Mutations in a nanobody modelled against ribosomal protein uS15

The target is small ribosomal subunit protein uS15 from Mesoplasma florum: MISKTRKAEIIKEFGGSEANTGLAEVQIALLTEDIANMTEHLKEHKKDVPTRRTLLKKVAQRRHLLDFLIKKDVNRYKEIIAKLGLRK

The starting binder is a nanobody (VHH): QVQLVESGGGLVQAGGSLRLSCAASGYTFSTLNYGWYRQAPGKERELVAGIFAFDGSTYYADSVKGRFTISRDNAKNTVYLQMNSLKPEDTAVYYCAAESVSDKGLDYWGQGTQVTVSS

Predicted structure:
Amino acid sequence: MISKTRKAEIIKEFGGSEANTGLAEVQIALLTEDIANMTEHLKEHKKDVPTRRTLLKKVAQRRHLLDFLIKKDVNRYKEIIAKLGLRK
Amino acid sequence: QVQLVESGGGLVQAGGSLRLSCAASGYTFSTLNYGWYRQAPGKERELVAGIFAFDGSTYYADSVKGRFTISRDNAKNTVYLQMNSLKPEDTAVYYCAAESVSDKGLDYWGQGTQVTVSS
Repeated sequence: MISKTRKAEIIKEFGGSEANTGLAEVQIALLTEDIANMTEHLKEHKKDVPTRRTLLKKVAQRRHLLDFLIKKDVNRYKEIIAKLGLRK
Repeated sequence: QVQLVESGGGLVQAGGSLRLSCAASGYTFSTLNYGWYRQAPGKERELVAGIFAFDGSTYYADSVKGRFTISRDNAKNTVYLQMNSLKPEDTAVYYCAAESVSDKGLDYWGQGTQVTVSS
């Protein structure tokens, strides 16, 4: 789970204020943090099947939001993948 | 720089079988987690099966358990989805995706292959 402090930092950085939680960039950034945390968790808890399932689901959720951005505003897409290091 | 190409889709009668292939190139095949996803028209893409790099463990959605099997062949850099006892509700575009554990879960997707199951 992302700490309250870390979540607020992400919302402010990607949404422009701590209150701006609905923006696609914020959701993508939070998913990326979740994915990173679950990846580290799974290195020590290799038999945690529910977390493995959730990891793959969140990867697909993030891709869905990224595809949404491509259709709506390709520049927003380019900026968020560069900020998060998600370039292919 | 991982490229994924799905193949093996087609039209099949209910009760039949298909084997989907996902050929991977351009990256170390054995270090990635793989998933098969499907998307029917007007529906969200759903995770169907997964296979995990560090121990080879698998995951299956409840809707396909006992009918579908995910596997991989490291010599051929290919992930498979064996689909048995197919039903009309299995009709969808099937996507292979790879996820890099070491690169913030950086994801790679194929273009999809159509599976159509007729009654």

The site is a largely helical surface with flanking loops. Target Leu55, Leu56, Val59 and Ala60 form a nonpolar patch, with Lys46, Arg52 and Arg53 on one side and Arg62, Arg63 and Arg87 on the other. The binder's CDR2 meets the Arg52 side, its CDR3 reaches the Arg62 side, and framework residues cover part of the middle. Numbering runs sequentially along each chain and follows no antibody scheme. Every structure and effect described here is computed, and none is measured. Each round mutates the parent sequence, meaning the best design up to that point.

Round 1 tests E99V in CDR3, where the glutamate lies against target Val59. The mutation is predicted to make the binder stickier and is carried forward. Val99 touches both Leu56 and Val59, although binder Phe54 loses contact with Arg52 and Tyr59 loses its hydrogen bond to Arg53. A small hydrocarbon side chain probably suits this patch better than a carboxylate, which is costly to remove from water.

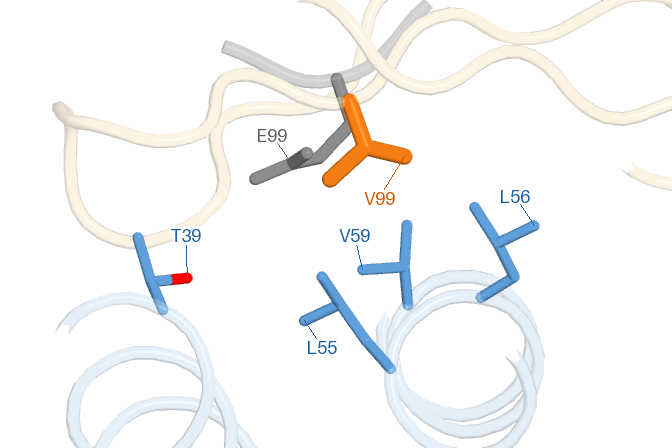
E99V beside target Leu55, Leu56 and Val59, with the old side chain gray, the new one orange and target residues blue. Each close-up shows one of several predicted models, with close polar atoms joined by dashes; the discussion ignores those that don't recur across predictions.

Round 2 combines D55S+V101N+D107E. Binder Asp55 in CDR2 forms a salt bridge with target Arg52. In CDR3, Val101 grazes Thr39 and Lys43, while Asp107 rests on Val59 and pairs with Arg62 and Arg63. The computed result is a large decrease in binding. Glu107 keeps the aspartate's contacts, but Ser55 gives up its salt bridge and Asn101 makes only glancing contacts. The missing charge pair is a plausible cause, though the three effects cannot be separated.

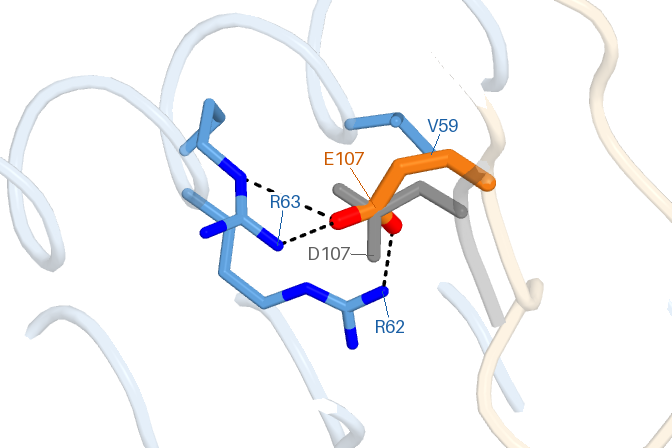
D107E with target Val59, Arg62 and Arg63.

Round 3 applies Y108G to a CDR3 tyrosine lying against target Arg87. This yields a looser binder in the model. Gly108 makes no lasting contact, and binder Lys104 loses its backbone hydrogen bond to Arg62. The ring likely both covers the arginine and steadies the loop.

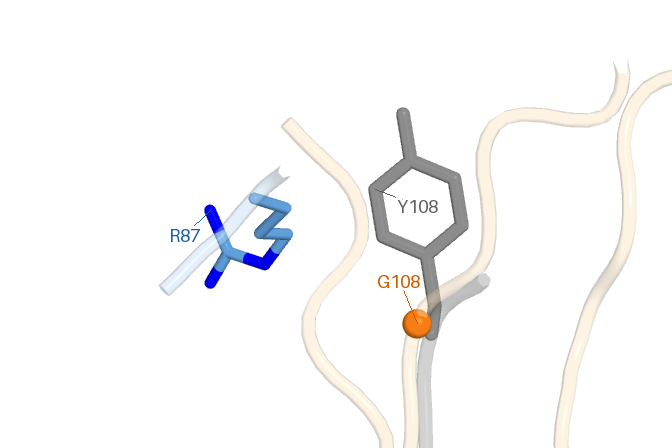
Y108G with target Arg87.

Round 4 introduces N33K in CDR1, where the asparagine just reaches target Leu55 and Leu56. Predicted binding is severely compromised, and the complex cannot be modelled reliably. A long, positive side chain may be hard to accommodate beside leucines on an already basic surface.

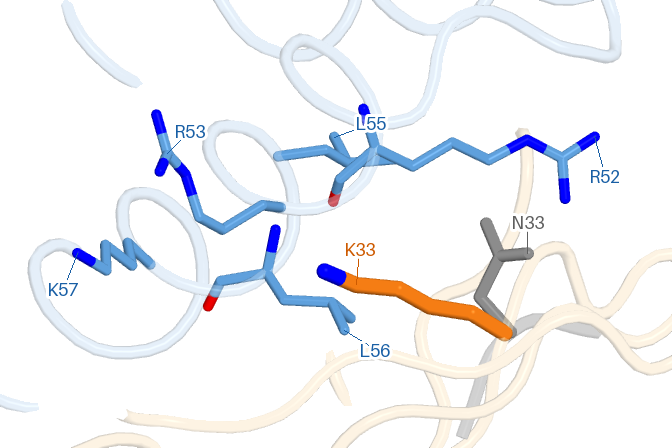
N33K, laid onto the parent's pose, with target Arg52, Arg53, Leu55 and Leu56.

Round 5 tests D107L, replacing the aspartate that pairs with target Arg62 and Arg63. Interaction is expected to be strongly disfavoured, and no dependable binding arrangement emerges. Leucine could suit the neighbouring Val59 but cannot balance the arginines, which suggests that charge matters here.

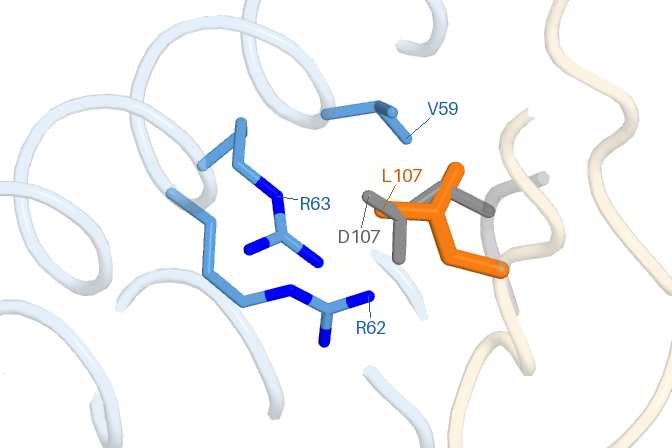
D107L with target Val59, Arg62 and Arg63.

Round 6 combines V99E+S102R+D107Q in CDR3. Binder Val99 contacts target Leu56 and Val59, Ser102 skims Thr39 and Lys43, and Asp107 holds its two salt bridges. The variant is predicted to be far less sticky, and its placement is uncertain. Reversing round 1, adding a positive charge and neutralising position 107 could each contribute.

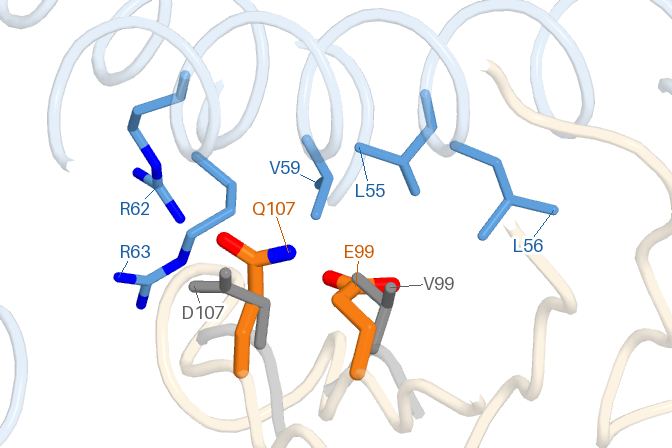
D107Q and V99E with target Leu56, Val59, Arg62 and Arg63.

Round 7 tries V99E+S100D+V101L. Binder Val99 sits on the nonpolar patch, while Ser100 and Val101 lightly touch target Thr39. Computed binding falls sharply, again without a trustworthy structure. The starting design tolerates Glu99, so that residue alone seems an insufficient explanation. Adjacent acids at 99 and 100 may be unfavourable, but the combination does not establish this.

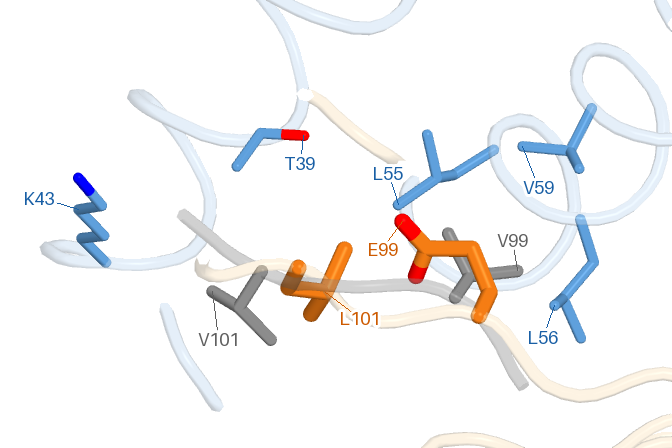
V99E and V101L with target Thr39, Lys43, Leu56 and Val59.

Round 8 applies D107Y to the aspartate bridging target Arg62 and Arg63. The model yields a much looser binder. Tyr107 lies against Val59 and Arg62, but both salt bridges disappear, as do the backbone hydrogen bonds from binder Lys104 and Gly105 to Arg62. New contacts elsewhere, including binder Arg45 pairing with target Asp67, do not compensate. As with leucine, packing appears to be no substitute for the negative charge.

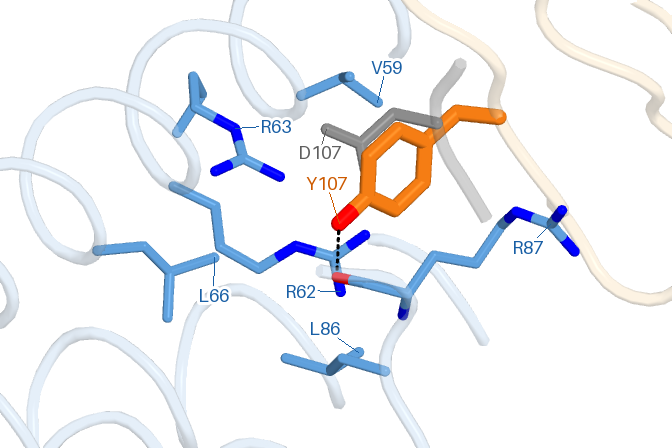
D107Y with target Val59, Arg62, Arg63 and Arg87.

Round 9 tests V101L alone, at a valine that only brushes target Thr39 and Lys43. It appears to boost predicted binding and joins Val99 in the parent sequence. Leu101 settles against Thr39 and Leu42, although binder Lys104 loses its backbone hydrogen bond to Arg62. The extra reach probably fills space that valine leaves open, and the result suggests that leucine was not itself the problem in round 7.

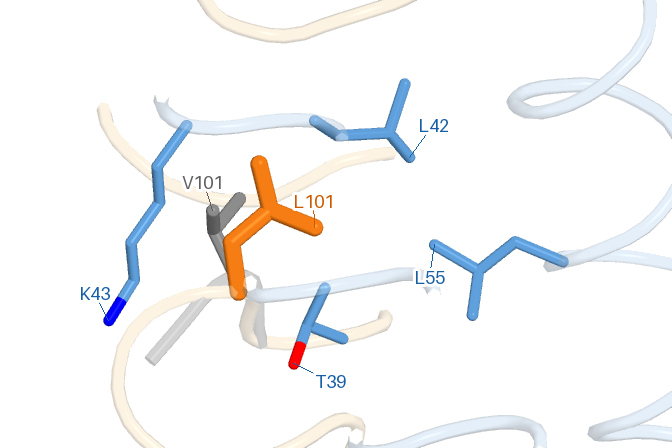
V101L with target Thr39, Leu42 and Lys43.

Round 10 introduces F54Y in CDR2, where the phenylalanine rests on target Lys46. The modelled interaction is essentially unaffected, and the parent is retained. Tyr54 has no persistent contact, which implies that the packing on Lys46 contributes little.

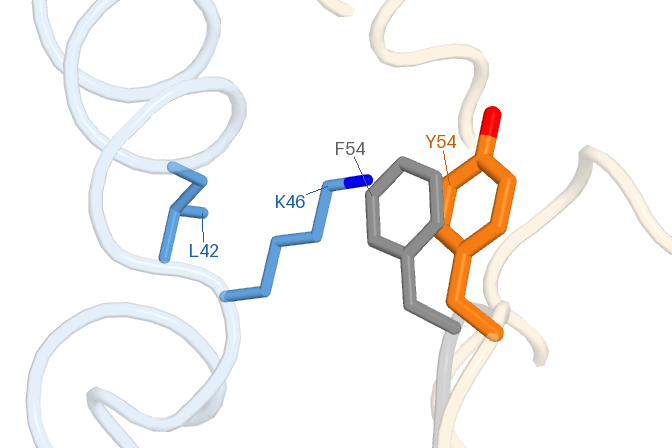
F54Y with target Leu42 and Lys46.

Round 11 applies L106F to a CDR3 leucine touching target Leu86 and Arg87. The binder is predicted to become less sticky. Phe106 keeps only the Arg87 contact, and binder Lys104 comes away from Ala36. A rigid ring may fit poorly against this target loop.

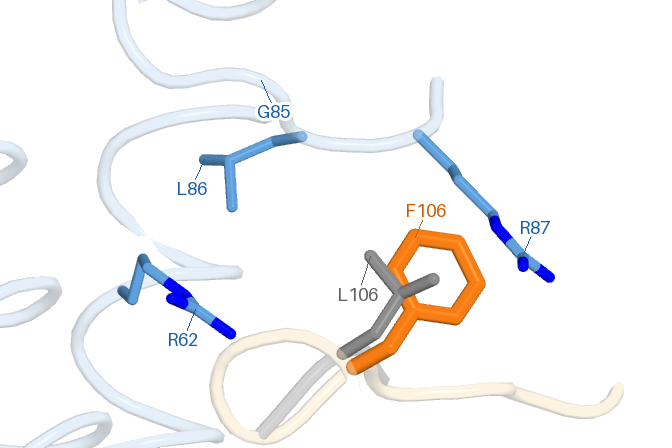
L106F with target Leu86 and Arg87.

Round 12 combines T31D+L32F+L106Y. Binder Thr31 and Leu32 in CDR1 have no regular contact with the target, and Leu106 meets Leu86 and Arg87. Computed binding decreases. The new CDR1 residues also stay clear of the target and Tyr106 keeps both neighbours, so the contacts do not explain the decline.

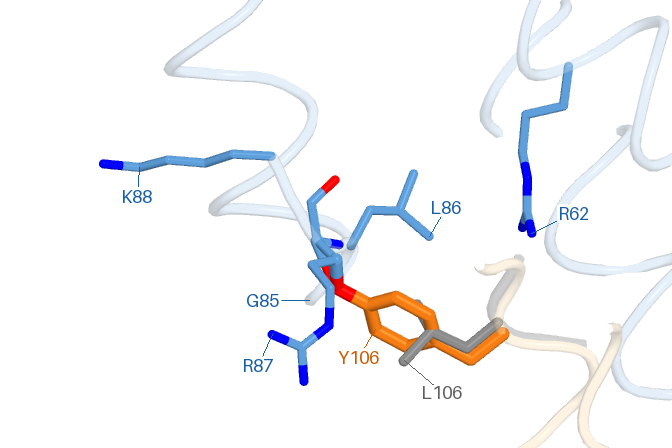
L106Y with target Leu86, Arg87 and Lys88.

Round 13 tries Y34F+G105L+Y108W. Binder Tyr34 in CDR1 grazes target Leu56, the Gly105 backbone hydrogen-bonds to Arg62, and Tyr108 covers Arg87. The predicted complex is far looser. Phe34 behaves like the tyrosine, but Leu105 loses the hydrogen bond and Trp108 hardly reaches Arg87. Binder Val99, Leu101 and Leu106 each lose a leucine partner, suggesting that the added nonpolar bulk displaces CDR3, though no single mutation can be blamed.

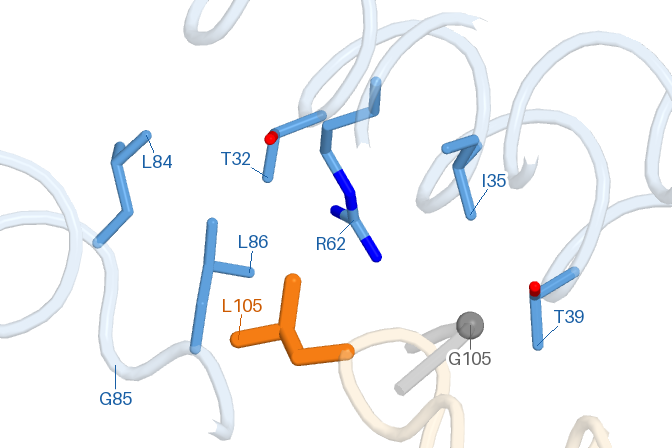
G105L with target Thr32, Arg62 and Leu86.

Round 14 tests S57T in CDR2, where the serine hydrogen-bonds to target Arg52. The mutation appears neutral in the model and is not adopted. Thr57 makes the same bond, and its extra methyl group seems to add nothing.

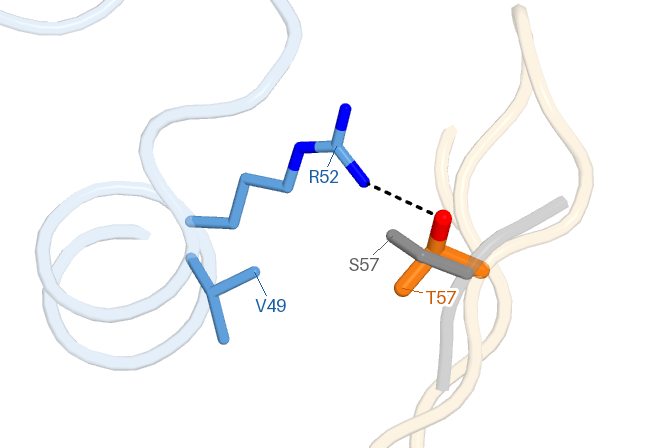
S57T with target Val49 and Arg52.

Round 15 applies G50Y in CDR2, at a glycine in marginal contact with target Leu56. Interaction is predicted to be disfavoured. Tyr50 does pack against Leu56, and binder Arg45 gains a salt bridge with Asp67, but Val99 loses a contact with Leu55. The ring may crowd a patch that is already well covered.

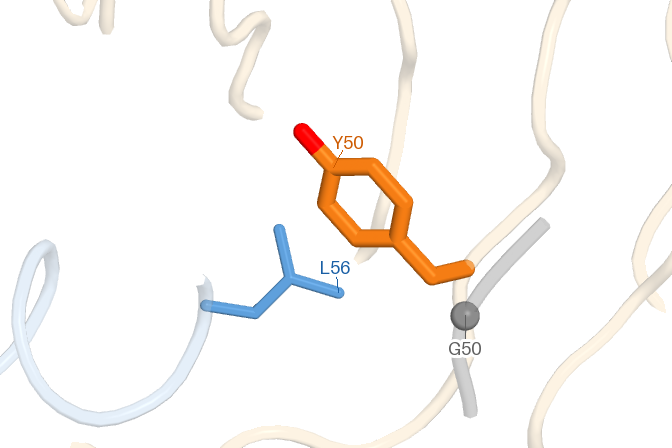
G50Y with target Leu56.

Round 16 combines L101Q+G105D+L106G. Binder Leu101 touches target Thr39 and Leu42, Gly105 bonds through its backbone to Arg62, and Leu106 lies on Leu86 and Arg87. The variant is predicted to be stickier and becomes the parent sequence. Gln101 contacts Leu42 and Arg52 and hydrogen-bonds to the Lys46 backbone. Asp105 takes over the packing on Leu86 and Arg87, adding a salt bridge and backbone hydrogen bonds with Arg87, which Gly106 only brushes. Binder Lys104 bonds to Arg62 and the Leu84 backbone, while the Ser57 bond to Arg52 and the Asp107 bridge to Arg63 are lost. Glycine may let the loop turn its new acid toward Arg87, but the gain belongs to the three mutations together.

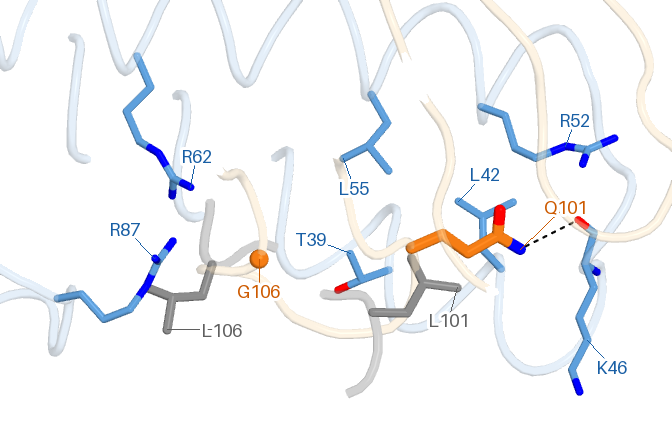
L101Q and L106G with target Leu42, Lys46, Arg52 and Arg87.

Round 17 introduces D103T in CDR3, where the aspartate makes slight contact with target Thr39. Computed binding drops steeply. Thr103 touches Thr39 just as lightly, but binder Ala53 and Gln101 lose their hydrogen bonds to Arg52 and Lys46, respectively, and Asp105 packs less against Arg87. Asp103 may therefore act indirectly, by shaping the loop or offsetting the target's positive charge.

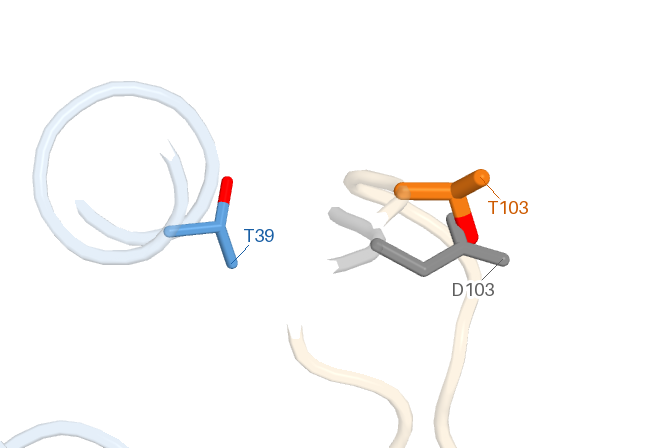
D103T with target Thr39.

The best design is the round 16 variant, E99V+V101Q+G105D+L106G relative to the start. It has a confidently modelled interface and is predicted to bind far better than the starting nanobody.

Its sequence is: QVQLVESGGGLVQAGGSLRLSCAASGYTFSTLNYGWYRQAPGKERELVAGIFAFDGSTYYADSVKGRFTISRDNAKNTVYLQMNSLKPEDTAVYYCAAVSQSDKDGDYWGQGTQVTVSS

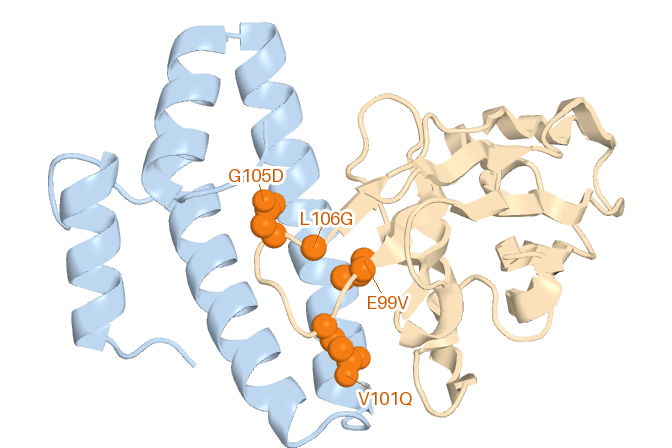
The whole final complex, with the target pale blue, the binder pale orange and side chains that differ from the start as orange spheres.

The predictions favour a binder that covers the target's nonpolar patch and meets the surrounding arginines with acids. Binder Val99 supplies a small hydrophobic side chain at the centre, alongside Tyr37, Leu47, Phe52 and Trp109, which are never varied. Asp107 has the strongest support among the acids and ends up paired with Arg62 and Arg87. Asp55 at Arg52 and Asp105 at Arg87 fit the same pattern, although both are changed only in combinations. Position 101 benefits from enough length to reach Leu42, as leucine or, together with Asp105 and Gly106, as glutamine. Tyr108 and Asp103 are best kept, while conservative changes at 54 and 57 make little difference. The models argue against an uncharged residue at 107, lysine at 33, tyrosine at 50 and, more tentatively, aromatic rings at 106 or added nonpolar bulk around 105.